# A minibinder against a GntR-type protein from Paracoccaceae

The target is an HTH GntR-type domain-containing protein from Paracoccaceae. Its binding site is a mostly helical surface where hydrophobic side chains lie among polar and charged ones.

Target sequence: MIPIRAATTAQQVHDWLYRCVLRGDLLPGTRLSETEIAAQVNLSRQPVREAFIRLAADGLAEVLPQRGTYIGRISMRAVLSARFIREAVESDLARHVAATRPDLTAMAAELTVQERCDVEGDVPGFIESDDRFHRAMALAADQGAVWQDLERLKAQMNRLRHLSMRVFDRSQTIAQHRAVLTALQAGDADGAEDAIRTHLRQMLTELPQMAAAHPDYFTD

Starting binder, 65 residues: MSEFEEFLRALQSANEEEFLKLLAREIEKFEKNPEAFSESERELLSHFKRNFENIKEFFEEFFRR

Folding the sequences together gives this model.
């Protein structure tokens, strides 16, 4: 699990647990102990209990009376929902960015980061760079606020990606990102849209395979 | 929690038929009263509206309808 800095609020405990769940440090079915977590973060049990309630409200945990709190399974419907929404938004963003030709340096820099993360086997770093790549495209289209609105939808997708990026070829993802960037740099709106749609549709083949390999990790 | 946040949360748990219906209904609300939405929400709904037929066609093909 990610090392925790001293937490002073229920929100800080929640944010730490949220990241641990998304990264796969806390797998589906894992029981969360208020007492153990409170000891680990040097807090009383009450802010930890509040953090568990918030995690359940995010759809990442289940609070079961008399049984405790457990990390929930990955919702396949939430993954698919996020993918369809992202494709709709990001296809428009790609066309817009290709047409307006803004500065793409931030997007290009993330490809270098992704290549390094791939060589080093740094899956969390790879996924963070992947997120920054797509965020940079939204910022280049002057739609950072739209990207922020989508953050809550991506939780289950990110859980899937932390599992799948340990198994599937990350160089393929980098090649897809490069195809998007190349089309944007060329001002090719149709090509950029096609490249981003191809990239975002890759998950449609990965999700069933991951669910078949780990049937106890997925629901829906 | 705002109505828009409730909409996004409902989309996450929706089955294939519910997903398209929720999306279409929210687009309709947006068309009738854009002022009920924040600036970023209006931009997001504009993306949904522009892409709705593509989403519908791909979604139905994926679930073999």
């Amino acid at each position: 699990m990610i090392p925790i800095r001293a937490a002073t609020t229920a929100q800080q405990v929640h944010d730490w647990l949220y990241r641990c769940v998304l990264r796969g440090d806390l797998l589906p079915g894992t029981r969360l102990s208020e007492t153990e977590i409170a000891a680990q973060v040097n807090l009383s049990r009450q802010p930890v209990r509040e953090a568990f309630i918030r995690l359940a409200a995010d759809g990442l945990a289940e609070v079961l009376p008399q049984r405790g709190t457990y990390i929930g399974r990955i919702s396949m419907r939430a993954v698919l929902s996020a993918r369809f929404i992202r494709e709709a938004v990001e296809s428009d963003l790609a066309r817009h960015v290709a047409a307006t030709r803004p500065d793409l340096t931030a997007m290009a820099a993330e490809l270098t980061v992704q290549e390094r993360c791939d060589v080093e086997g740094d899956v969390p770093g790879f996924i963070e760079s992947d997120d920054r790549f797509h965020r940079a495209m939204a910022l280049a289209a002057d739609q950072g606020a739209v990207w922020q609105d989508l953050e809550r939808l991506k939780a289950q997708m990110n859980r899937l990606r932390h599992l799948s990026m340990r198994v599937f070829d990350r160089s393929q993802t980098i090649a897809q990102h490069r195809a998007v960037l190349t089309a944007l740099q060329a001002g090719d709106a149709d090509g950029a849209e096609d490249a981003i749609r191809t990239h975002l549709r890759q998950m449609l083949t990965e999700l069933p395979q991951m669910a078949a390999a780990h049937p106890d990790y997925f629901t829906d | 929690m705002s109505e828009f946040e409730e909409f996004l949360r409902a989309l996450q748990s929706a089955n294939e038929e519910e997903f398209l219906k929720l999306l279409a209904r929210e687009i309709e609300k947006f068309e009738k009263n854009p002022e009920a939405f924040s600036e970023s929400e209006r931009e997001l709904l504009s993306h949904f509206k522009r892409n709705f037929e593509n989403i519908k066609e791909f979604f139905e093909e994926f679930f073999r309808r």

Nothing here has been measured at the bench: the structures and all effects on binding are a model's predictions.

The binder has three helices. The first meets target Ala78, Ser81, Ile85 and Leu153, and the second rests against Ser81 and Phe84. The third crosses the site from target Val146 and Asp149, past Ala88 and Asp92, to Leu80 and Leu204. Each mutant is made from the best design so far, the incumbent, and compared with it.

## The third helix and the surface around target Asp92

If Ala24Gly, Glu43Lys and Asn54Asp are introduced, the predicted verdict for binding is essentially no change. Binder position 24 makes no lasting contact with either residue in place, and Lys43 lies against target Val146 as the glutamate does, presumably because both offer an aliphatic stem. Asp54 turns a glancing contact with target Arg197 into a salt bridge, but the set shows no net gain, so the starting design stays.

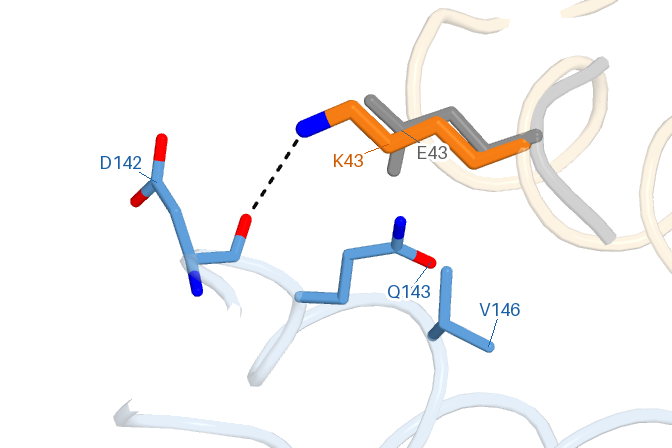
Glu43Lys, with the old side chain in gray, the new one in orange, and target Asp142, Gln143 and Val146 in blue. Each close-up shows one of several predicted models, with close polar atoms joined by dashes; the text follows the consensus of the predictions, so the two can differ.

For Arg50Asn, Asn51Ile and Phe59Trp, the computed consequence is that binding worsens sharply. In the incumbent, Arg50 forms a salt bridge with target Asp92, while Asn51 hydrogen-bonds to target Ser91, Asp92, Arg197 and the Ala88 backbone. Binder Phe59 leans on target Phe84. The mutant cannot be placed reliably. Losing the charge and the amide is a plausible cause, though the larger ring at 59 may contribute.

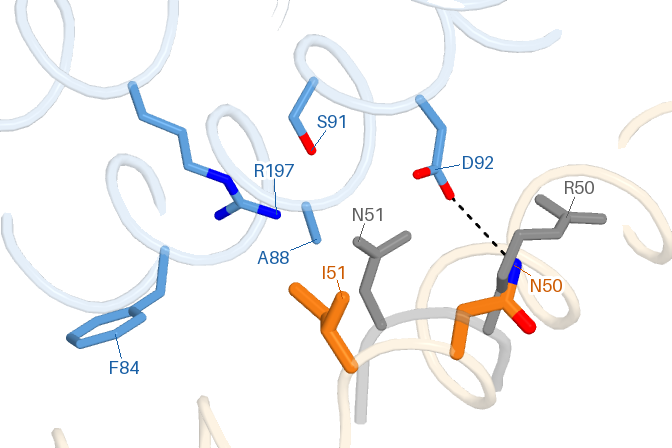
Asn51Ile and Arg50Asn, with target Phe84, Ala88, Ser91, Asp92 and Arg197.

With Ala14Thr, His47Arg, Arg50Lys and Phe63Leu, the direction of predicted binding is steeply downward. Binder Ala14 and Phe63 only graze target Arg77 and Leu80, respectively, whereas His47 sits against target Val89 and hydrogen-bonds to Asp92 and Gln143. No dependable complex emerges for the mutant. I suspect that changing two partners of Asp92, at 47 and 50, spoils a geometry that positive charge alone cannot supply.

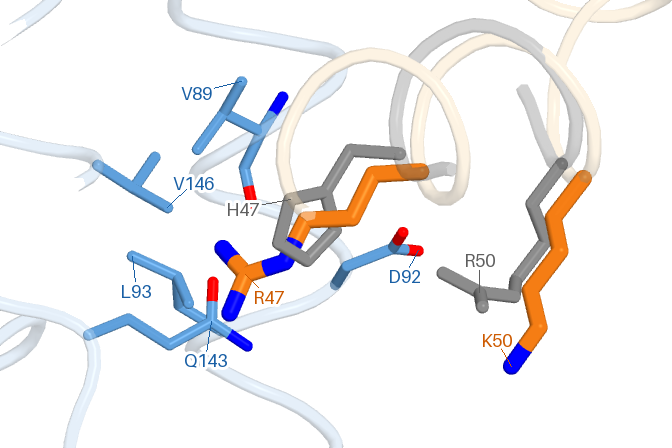
His47Arg and Arg50Lys overlaid on the earlier pose, with target Val89, Asp92 and Gln143.

## The nonpolar contacts along the site

The binder with Leu11Ala, Leu44Tyr, Asn54Thr and Phe59Trp is predicted to underperform the incumbent by a wide margin. Before the edits, binder Leu11 covers target Ile85, and Leu44 fits against Val146 and Leu150. Shrinking one leucine and swapping the other for a bulky phenol could upset that packing. However, the residues facing target Arg197 and Phe84 also change, and the mutant's placement is too uncertain to apportion blame.

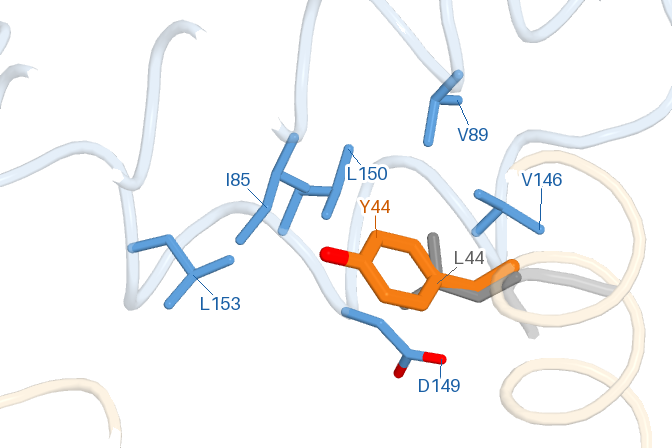
Leu44Tyr overlaid on the earlier pose, with target Ile85, Val89, Val146, Asp149 and Leu150.

Putting Phe19Trp, Phe48Glu and Phe58Leu into the binder greatly weakens its modelled binding. In the incumbent, Phe19 contacts target Ser81 and Phe84, Phe48 contacts Ile85, and Phe58 contacts Phe84, Arg201 and Leu204. The mutant has no trustworthy pose. A carboxylate beside Ile85 is my first suspect, since burying a charge is costly, but that edit is not tested alone.

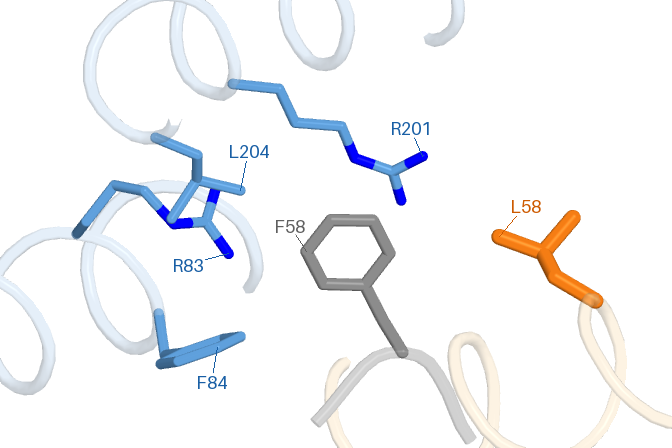
Phe58Leu overlaid on the earlier pose, with target Arg83, Phe84, Arg201 and Leu204.

The call for Gln12Trp, Asn51Glu, Phe59Val and Phe62Ile is that predicted binding is far down. Binder Gln12 normally lies against target Ala78 and Leu153, and the two phenylalanines cover Phe84, Leu80 and Leu204. With no convincing arrangement to inspect, I can only infer that the smaller residues cover less of that surface, or that Glu51 brings an unwelcome negative charge up to target Asp92.

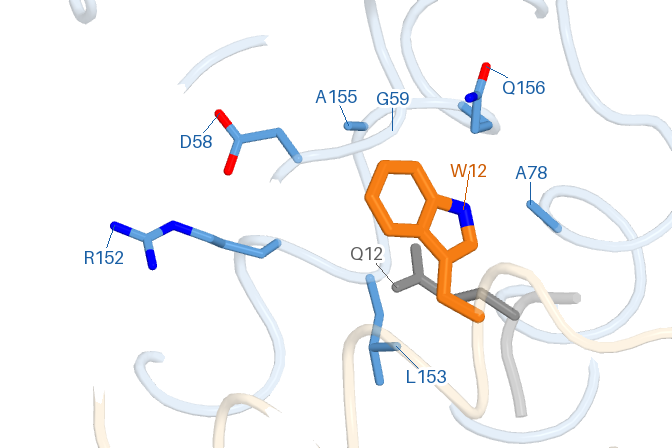
Gln12Trp, with target residues including Ala78, Arg152, Leu153 and Gln156.

If Leu44Ser is introduced alone, the predicted verdict is severe impairment. The leucine nestles against target Val146 and Leu150, and with serine there the model no longer settles on a binding mode. Here the effect belongs to one position. A small hydroxyl side chain probably leaves this hydrophobic patch uncovered.

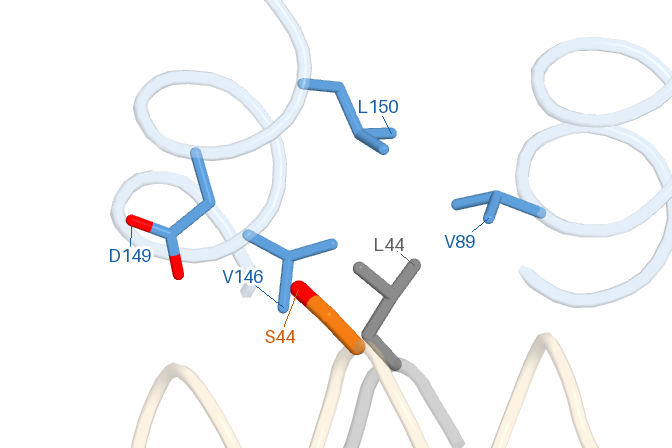
Leu44Ser, with target Val89, Val146, Asp149 and Leu150.

## The surroundings of target Phe84 and Ala78

For Phe58Gln, the computed consequence is that binding improves. Glutamine keeps the ring's contacts with target Phe84 and Arg201, gives up Leu204, and adds hydrogen bonds to Arg83, Glu87 and Arg201. Elsewhere, binder Gln12 gains a hydrogen bond to the backbone of target Leu153. The charged rim around position 58 seems better served by an amide, which can both donate and accept hydrogen bonds. This mutant becomes the incumbent.

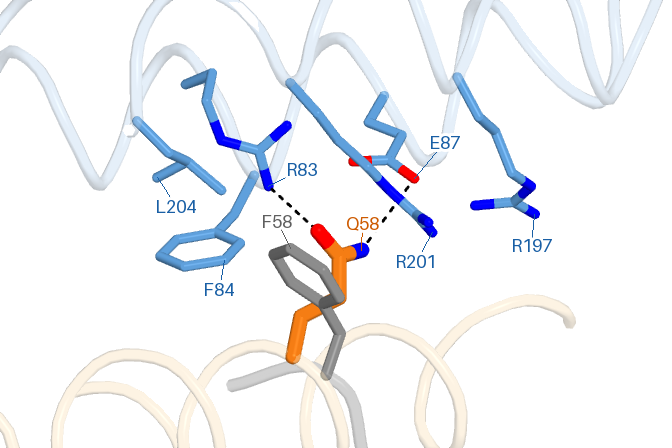
Phe58Gln, with target Arg83, Phe84, Glu87, Arg201 and Leu204.

With Gln12Met, Glu16Pro, Phe59His and Phe62Tyr, predicted binding moves upward. Met12 keeps the main-chain hydrogen bond to target Ala78 and loses the bond to Leu153, but its packing spreads from those two residues to Ser81 and Ala82. His59 still meets target Phe84, Tyr62 still covers Leu80 and Leu204, and position 16 remains without a steady partner. Binder Phe63 also settles onto target Leu80, while Asn51 loses its bond to Ser91. The snugger fit of a flexible, nonpolar methionine may explain the gain, but no edit is isolated. All four are carried forward.

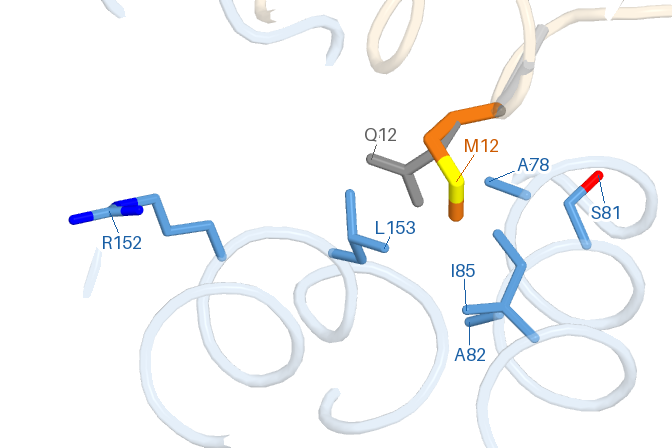
Gln12Met, with target Ala78, Ser81, Ala82 and Leu153.

## From target Asp149 to Arg201

The binder with Leu44Asn is expected to fall far short of the incumbent. In that design Leu44 rests against target Asp149, while the asparagine mutant cannot be positioned with any assurance. Asparagine is closer to leucine in size than serine is, so the two results together suggest that this position needs hydrophobic character.

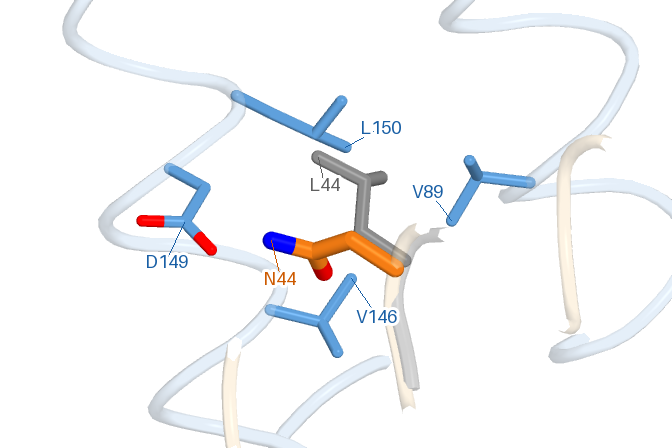
Leu44Asn overlaid on the earlier pose, with target Val89, Val146, Asp149 and Leu150.

Putting Phe37Tyr, Phe48Leu and Asn54Glu into the binder strengthens its modelled binding. Loop residue 37 has no persistent target contact before or after, and Leu48 takes over the packing against target Ile85. At 54, a hydrogen bond to target Arg197 gives way to a salt bridge with Arg201, despite the like charge of Glu87 nearby. Binder Asn51 regains its bond to target Ser91 and Ile55 reaches Phe84, while Gln58 loses its hydrogen bonds to Glu87 and Arg201. The exchange appears favorable overall, and the three edits enter the incumbent together.

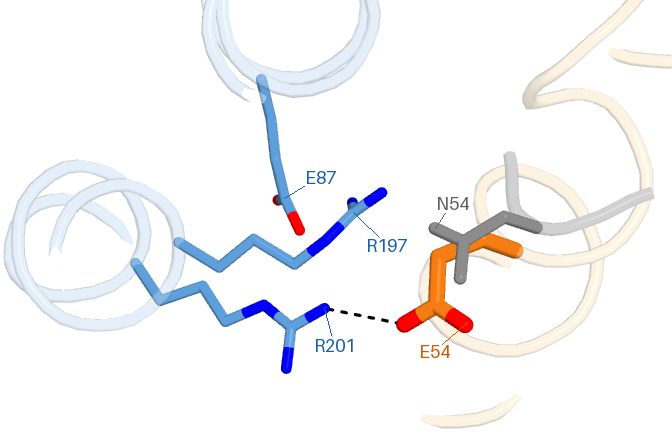
Asn54Glu, with target Glu87, Arg197 and Arg201.

## Target Ser81 and the helix bearing Val146

The call for Met12Ser, Asn15Ser, Phe19His and Glu54Met is that predicted binding drops a long way. Ser12 only skims the surface that methionine covers, and the main-chain bond to target Ala78 is gone. His19 hydrogen-bonds to target Ser81 but lets go of Phe84. Met54 leans on target Arg197 in place of the Arg201 salt bridge, and residue 15 brushes Arg77 either way. The new interactions apparently cannot repay the lost packing and charge pairing.

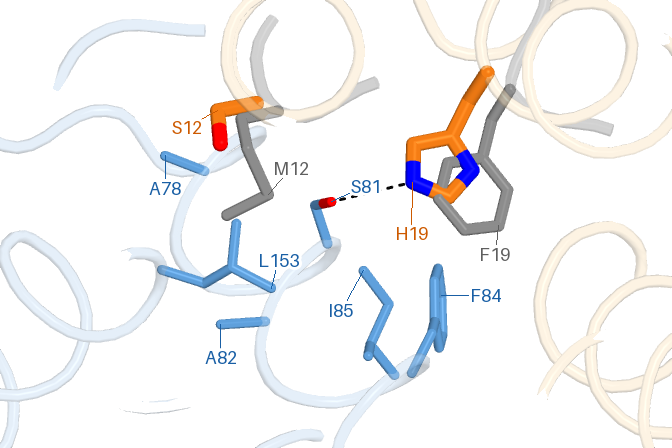
Met12Ser and Phe19His, with target Ala78, Ser81, Ala82, Phe84 and Leu153.

If Leu44Tyr, His47Ser and Phe63Glu are introduced, the model's verdict is a large impairment. In the incumbent, Leu44 lightly touches the patch around target Val146, His47 bonds to Asp92 and Gln143, and Phe63 covers Leu80. The mutant adopts a different pose: Tyr44 bonds to the backbone of target Pro208 and lies against Ala211, Ala212 and Pro215, Ser47 bonds to Asp220, and Glu63 grazes Arg201. I read these new contacts as a sign that the original fit has been lost.

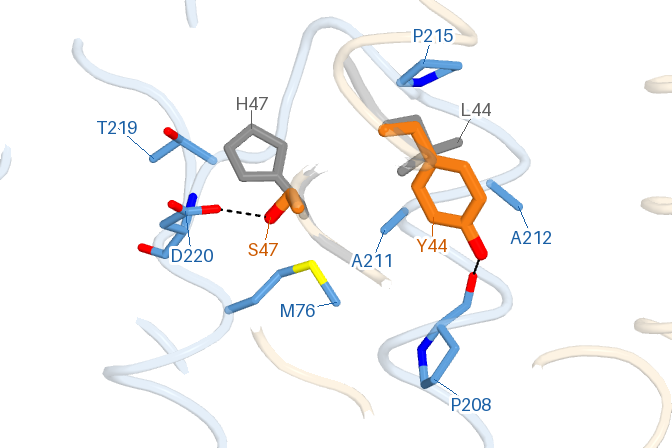
His47Ser and Leu44Tyr, with the old binder overlaid on the mutant's pose beside target Pro208, Ala211, Ala212, Pro215 and Asp220.

For Leu8Pro, Arg9Val, Leu44Phe and Glu54Arg, the computed consequence is much poorer binding. Binder Leu8 ordinarily rests on target Leu153 and Glu54 pairs with Arg201, while Arg9 and Leu44 make only light contact. The mutant yields no credible complex. Proline could distort the first helix, arginine at 54 could repel Arg201, and a ring at 44 may fit poorly, but these possibilities cannot be separated.

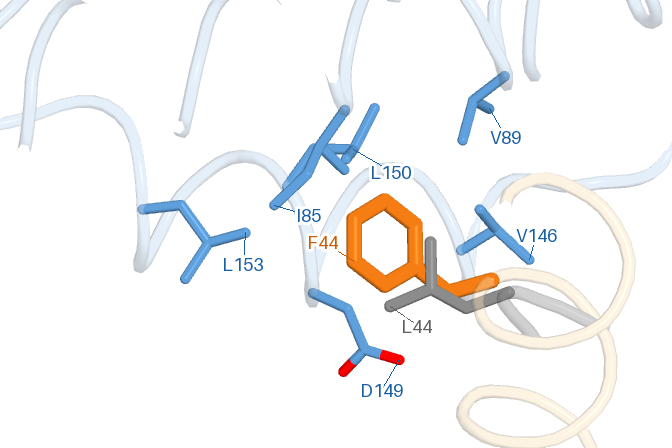
Leu44Phe overlaid on the earlier pose, with target Ile85, Val89, Val146, Asp149 and Leu150.

With Arg9Phe, Ser40Phe and His59Tyr, predicted binding heads sharply downward. Binder position 9 loses its faint contact with target Ala57. Phe40 still meets target Ala145 but cannot make serine's hydrogen bond to Asp149. Tyr59 stays on target Phe84, where binder Gln58 also gains a contact. The missing hydrogen bond may matter, although these modest changes hardly explain so large a drop.

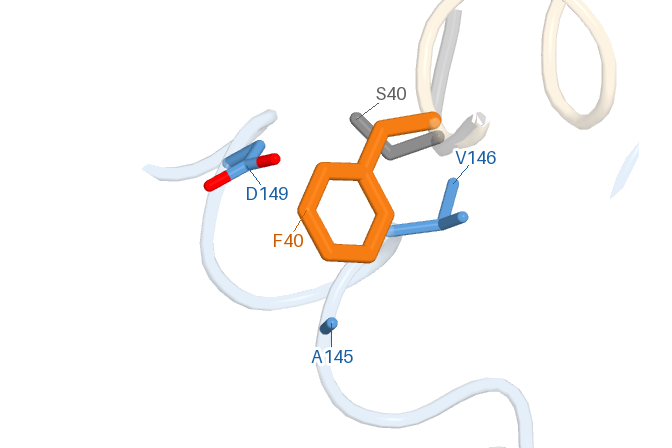
Ser40Phe, with target Ala145, Val146 and Asp149.

## The whole interface

The best design carries Gln12Met, Glu16Pro, Phe37Tyr, Phe48Leu, Asn54Glu, Phe58Gln, Phe59His and Phe62Tyr. It is predicted to bind far better than the start, and its interface is modelled with confidence. That model also shows a salt bridge from binder Glu5 to target Arg152 and a hydrogen bond from the binder's Ser13 backbone to target Arg77.

Final sequence: MSEFEEFLRALMSANPEEFLKLLAREIEKFEKNPEAYSESERELLSHLKRNFEEIKEQHEEYFRR

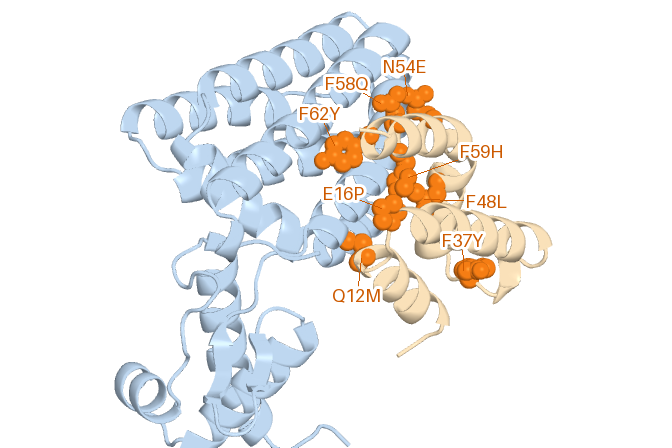
The whole final complex, with the target in pale blue, the binder in pale orange and the side chains that differ from the start as orange spheres.

The predictions favor a polar center flanked by nonpolar packing. Binder His47, Arg50 and Asn51 gather around target Asp92, and every mutant altering them fares much worse, though always alongside other edits. On one flank, the favored design sets aliphatic side chains at 8, 11, 12 and 48 against target Ala78, Ile85 and Leu153, and keeps a small hydrogen-bond donor at 40 for Asp149. Leucine at 44 is strongly preferred to serine or asparagine, even though its final contacts look slight.

On the other flank, the predictions favor rings at binder 19, 59, 62 and 63 over target Phe84, Leu80 and Leu204. The charged rim near target Arg201 suits glutamine at 58, the only gain traced to a single edit, and accommodates an acid at 54.

Above all, the predictions argue against small polar residues at binder 44. On the weaker evidence of combined edits, they also discourage aromatics at 40 or 44, a charge at 48, short side chains at 11 or 12, proline within the first helix, and disturbing the partners of target Asp92.